Shaping a minibinder against a Flavobacterium LTXXQ motif protein

The target is an LTXXQ motif family protein from Flavobacterium. The site of interest is a largely helical surface where nonpolar and aromatic side chains lie among charged ones.

Target sequence: MKKFIALFFMIVSFSVAANAQDRQKEIAKKVQNDITALTAYIPLSDTQKVAIEKGLVMKHQNLSPELSEARKKELVKVVDHYLRAPLTQAQLQKLDANPKLVKQLVSE

Starting minibinder, 69 residues: SDEEREELRIQLLVIVFDLRASKWQIRAAERELDPGDPESAAELRALRAEYRAIQRQERAVERALRAVQ

Every structure and outcome here is predicted, and none rests on a binding measurement. Each round is compared with the baseline, the best design so far. Mutations are in the binder's first helix unless stated otherwise. The starting design has no reliably defined position on the target.

Round 1 changes glutamate 7 to serine and aspartate 18 to leucine, and the variant is predicted to bind more weakly. Two negative charges disappear, but neither design docks clearly enough for contacts to explain the loss.

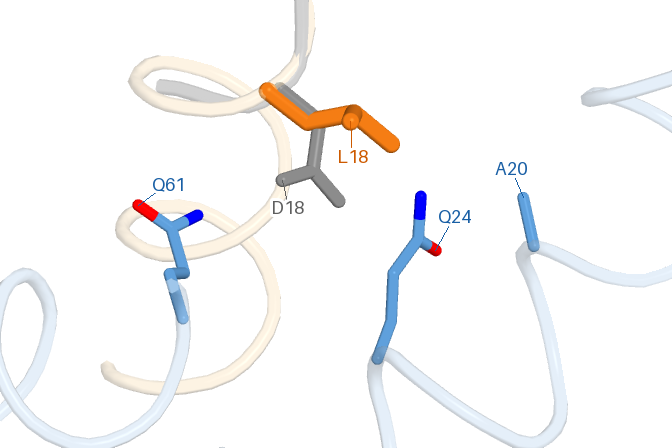
Aspartate 18 to leucine near target Ala20, Gln24 and Gln61, with the old binder overlaid on the new pose (old side chain gray, new orange, target residues blue). Each close-up shows one of several predicted models, with close polar atoms joined by dashes; a bond that most other predictions lack is treated as absent in the text.

Round 2, phenylalanine 17 to tryptophan with arginine 31 to phenylalanine, leaves predicted binding about the same. The added aromatic surface does not settle the binder's placement, and the baseline stands.

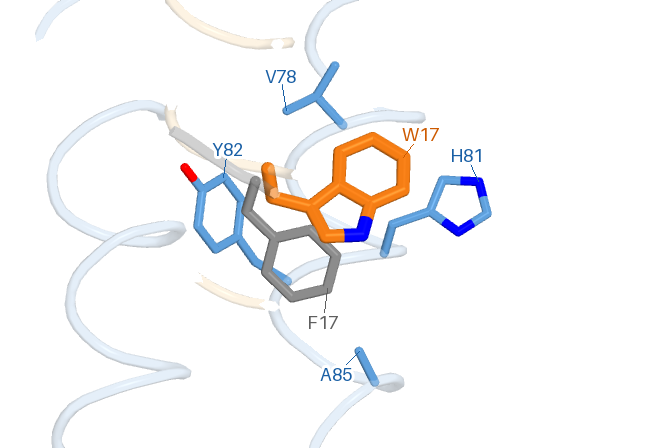
Phenylalanine 17 to tryptophan, with target Val78, His81, Tyr82 and Ala85.

Changing leucine 13 to methionine and arginine 31 to tryptophan in round 3 also makes little predicted difference. With a more flexible side chain at one position and a large ring at the other, docking stays uncertain. Neither is kept.

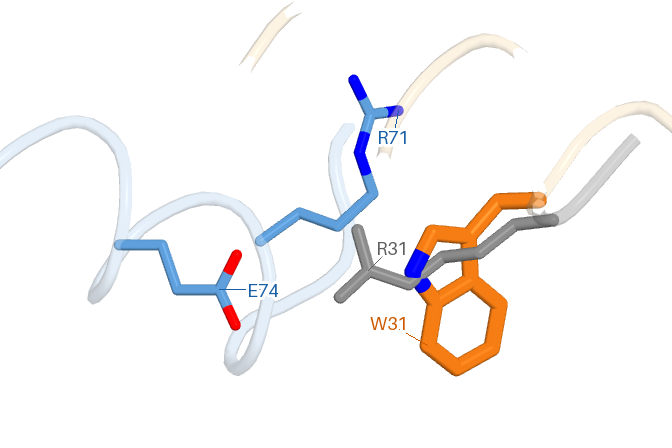
Arginine 31 to tryptophan, with target Arg71 and Glu74.

In round 4, isoleucine 10 to asparagine and tryptophan 24 to valine give a design predicted to bind more weakly. Both remove nonpolar surface, a possible cause, though no dependable contacts confirm it.

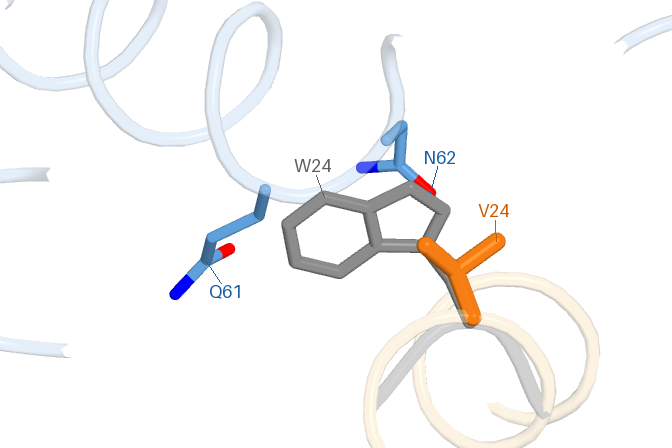
Tryptophan 24 to valine, overlaid in the new pose near target Gln61 and Asn62.

Round 5 pairs aspartate 18 to isoleucine with arginine 31 to tryptophan, and predicted binding weakens. Placement is still unresolved. Both variants that make Asp18 nonpolar fare worse, hinting that its carboxylate is useful, although neither isolates it.

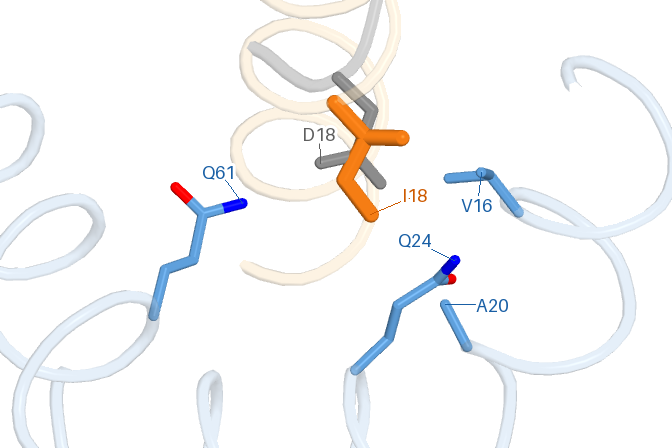
Aspartate 18 to isoleucine, overlaid in the new pose near target Val16, Ala20, Gln24 and Gln61.

With phenylalanine 17 to isoleucine and tryptophan 24 to tyrosine, the round 6 variant is predicted to bind more weakly. Both side chains shrink, but without a trustworthy pose the cause is open. The starting design remains the baseline.

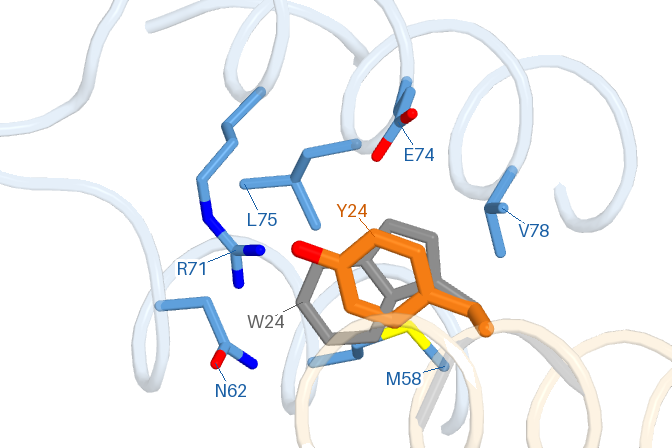
Tryptophan 24 to tyrosine, overlaid in the new pose among target Met58, Asn62, Arg71 and Leu75.

Round 7 changes alanine 28 to glycine, and the design is predicted to bind far more tightly. A well-defined pose emerges, in which Gly28 only grazes target Arg71. Glycine usually destabilizes a helix, but losing the methyl group may let this one approach the target more closely. The variant becomes the baseline.

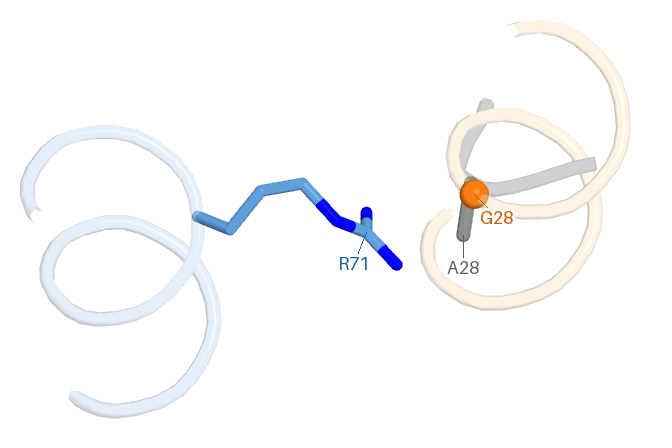
Alanine 28 to glycine, with target Arg71.

Round 8 introduces alanine 21 to aspartate and tryptophan 24 to lysine, giving a variant predicted to bind far more weakly. In the baseline, Ala21 rests against target Met58, while Trp24 nestles among target Met58, Asn62, Leu67, Arg71, Glu74 and Leu75. Trp24 also hydrogen bonds to Arg71 through its own backbone, and to that residue's backbone through its ring. The variant loses its defined pose, plausibly because burying charges in this partly nonpolar patch is costly.

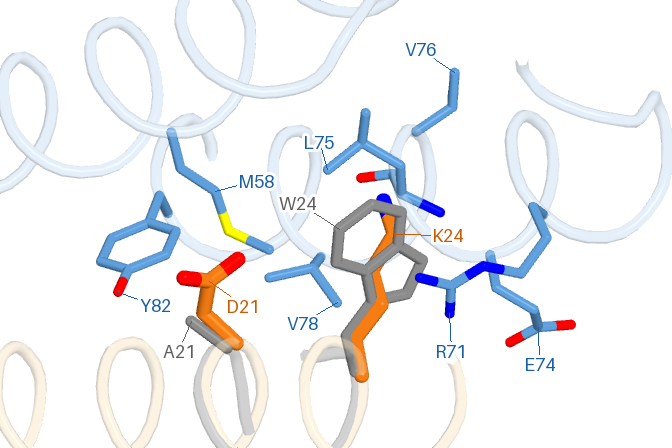
Tryptophan 24 to lysine and alanine 21 to aspartate, overlaid in the earlier pose near target Met58, Arg71, Leu75 and Tyr82.

Arginine 9 to valine and phenylalanine 17 to histidine, in round 9, weaken predicted binding greatly. Arg9 hydrogen bonds to the backbone of target Ala85, whereas Val9 makes no lasting contact. His17 keeps the phenylalanine's contacts with target His81 and Tyr82 but loses Ala85. Elsewhere, binder Glu7 leaves target Thr47, and binder Arg20 loses its hydrogen bond to His81. Either mutation could be responsible.

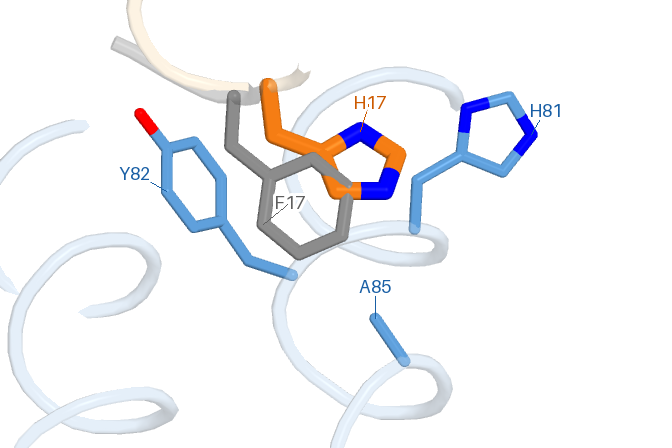
Phenylalanine 17 to histidine, with target His81, Tyr82 and Ala85.

Round 10 changes valine 16 to leucine and arginine 20 to glutamate, and the result is predicted to bind far more tightly. Position 16 makes no consistent target contact in either form. Glu20 hydrogen bonds to target His81, as the arginine does, and adds packing against target Val78. Binder Arg27 also gains a salt bridge with target Glu74. The contacts point toward position 20, but leucine favors helices more than valine does and may contribute. Both mutations enter the baseline.

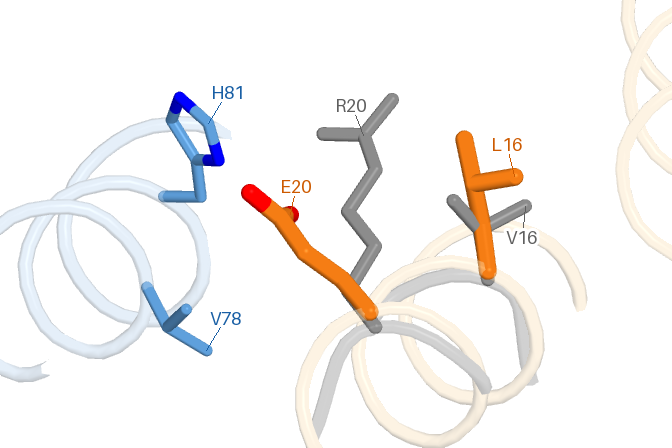
Arginine 20 to glutamate and valine 16 to leucine, with target Val78 and His81.

After glutamate 6 to valine and tryptophan 24 to glutamine in round 11, the design is predicted to bind far more weakly. It no longer docks in a clear position. Glu6 only brushes target Pro86, so the likelier cause is losing the broad ring that spans the pocket around target Met58 and Leu75.

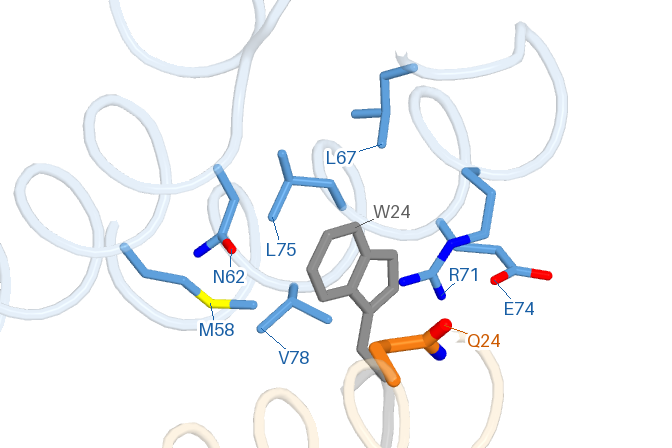
Tryptophan 24 to glutamine, overlaid in the earlier pose among target Met58, Leu67, Arg71 and Leu75.

Round 12 makes one mutation, tryptophan 24 to tyrosine, and predicted binding is far weaker. The binder adopts a different pose, with Tyr24 out of the pocket, packing against and hydrogen bonding to target Arg23. An aromatic ring alone is evidently insufficient; the pocket may accommodate tyrosine's hydroxyl poorly.

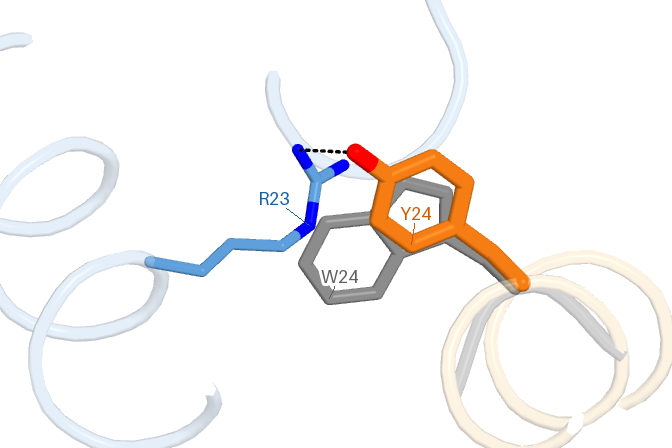
Tryptophan 24 to tyrosine, overlaid in the new pose beside target Arg23.

In round 13, phenylalanine 17 to valine and glutamate 20 to alanine yield a design predicted to bind more tightly. Val17 still lies against target His81 and Tyr82, but gives up the Ala85 contact and a backbone hydrogen bond to Tyr82. Ala20 loses the bond to His81 and just reaches target Val78. Binder Ile10, Leu13 and Val14 also lose packing with target Thr47, Ala85 and Lys54, respectively. In exchange, binder Asp18 and Ala21 now press against Tyr82, suggesting that smaller neighbors let the helix settle around this ring. Both mutations are carried forward, their separate effects unknown.

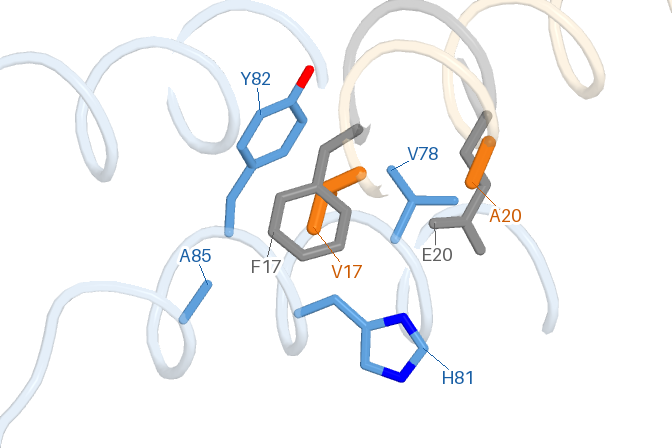
Phenylalanine 17 to valine and glutamate 20 to alanine, with target Val78, His81, Tyr82 and Ala85.

Round 14 combines tryptophan 24 to phenylalanine with alanine 60 to glutamate, in the second helix, and predicted binding is essentially unchanged. Phe24 contacts the same pocket residues but cannot donate a hydrogen bond from its ring to the backbone of target Arg71. Position 60 stays off the interface. As the pose shifts, binder Arg9 gains hydrogen bonds to the backbones of target Ala85 and Pro86, and binder Ile10 trades Pro86 for target Thr47. Binder Val14 and Val17 lose target Ala51 and His81, respectively. Gains and losses may cancel, and the baseline stays.

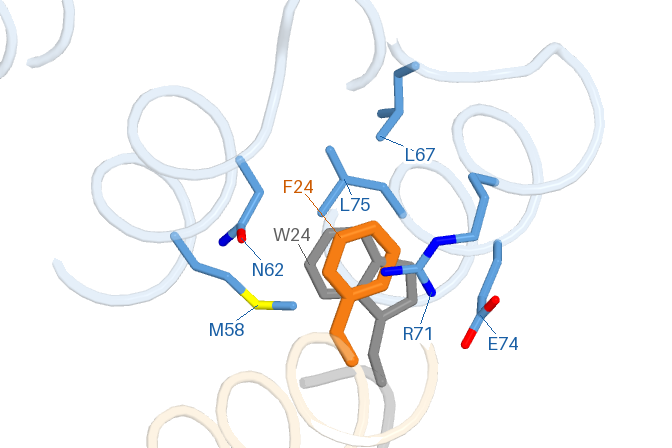
Tryptophan 24 to phenylalanine, with target Met58, Asn62, Leu67, Arg71, Glu74 and Leu75.

Tryptophan 24 to phenylalanine alone, in round 15, is predicted to bind about as tightly as the baseline, which is retained. The same shift and contacts recur, so Glu60 appears neutral. Phenylalanine differs from tyrosine only by the hydroxyl, supporting the inference that this group causes the loss in round 12. Nonpolar ring packing seems to matter more than tryptophan's side-chain hydrogen bond.

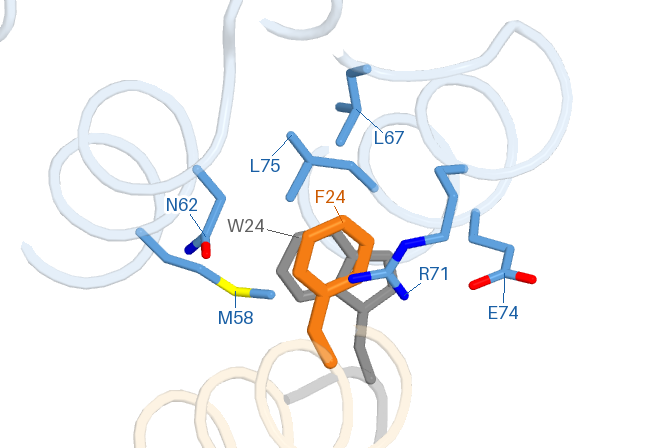
Tryptophan 24 to phenylalanine alone, among target Met58, Leu67, Arg71 and Leu75.

Round 16 changes tryptophan 24 to aspartate and glutamine 25 to phenylalanine; this variant is predicted to bind far more weakly. Its placement becomes uncertain. Gln25 only skims target Met58 and Asn62, and a bulky ring there might crowd them. Still, a short, charged aspartate in the tryptophan's pocket seems the more probable cause.

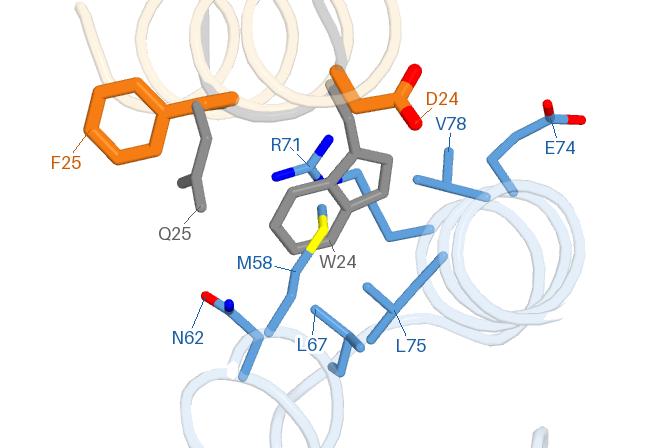
Tryptophan 24 to aspartate and glutamine 25 to phenylalanine, overlaid in the earlier pose near target Met58, Asn62, Arg71 and Leu75.

Leucine 13 to methionine and valine 14 to glutamate, in round 17, give weaker predicted binding. Leu13 lightly meets target Ala85, whereas Met13 packs against both it and Tyr82. Glu14 exchanges the valine's contact with target Ala51 for packing against Lys54, without forming a salt bridge. The pose shifts: binder Glu6 and Ile10 engage target Thr47, but Ile10 leaves target Pro86, Val17 leaves His81, and Asp18 loses its hydrogen bond to Tyr82. The new contacts apparently do not repay those displaced.

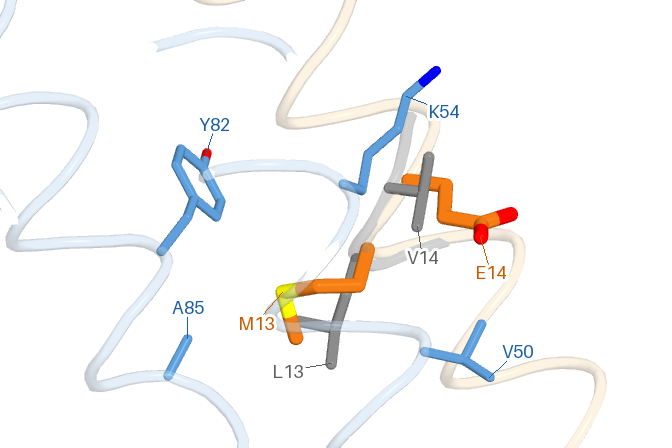
Valine 14 to glutamate and leucine 13 to methionine, overlaid in the new pose near target Val50, Lys54, Tyr82 and Ala85.

The best design overall comes from round 13. It differs from the start at Leu16, Val17, Ala20 and Gly28, and is predicted to bind far more tightly, with a confidently modelled interface.

Final sequence: SDEEREELRIQLLVILVDLAASKWQIRGAERELDPGDPESAAELRALRAEYRAIQRQERAVERALRAVQ

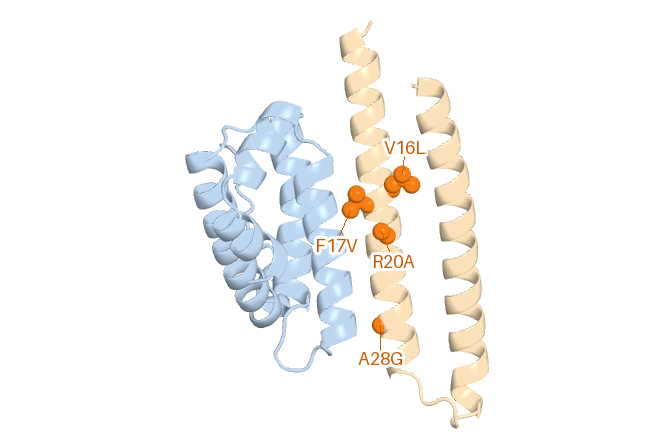
The whole final complex, with the target pale blue, the binder pale orange and side chains that differ from the start as orange spheres.

The predictions favor a helix anchored by a large, mainly nonpolar ring at binder position 24, either tryptophan or phenylalanine, in the pocket around target Met58, Leu67, Arg71 and Leu75. Glycine at 28, beside Arg71, gives the one large gain traceable to a single mutation. Compact side chains suit the middle of this face: Val17 against target His81 and Tyr82, together with Ala20, and Ala21 against target Met58 and Tyr82. Binder Asp18 supplies a salt bridge to target Lys54 and a hydrogen bond to Tyr82, while nonpolar Ile10 and Val14 cover target Pro86 and Ala51.

The predictions disfavor tyrosine at binder position 24. Less directly, since the evidence comes from paired mutations, they also argue against small, polar or charged residues there, against acidic residues at 14 and 21, and against making Asp18 nonpolar.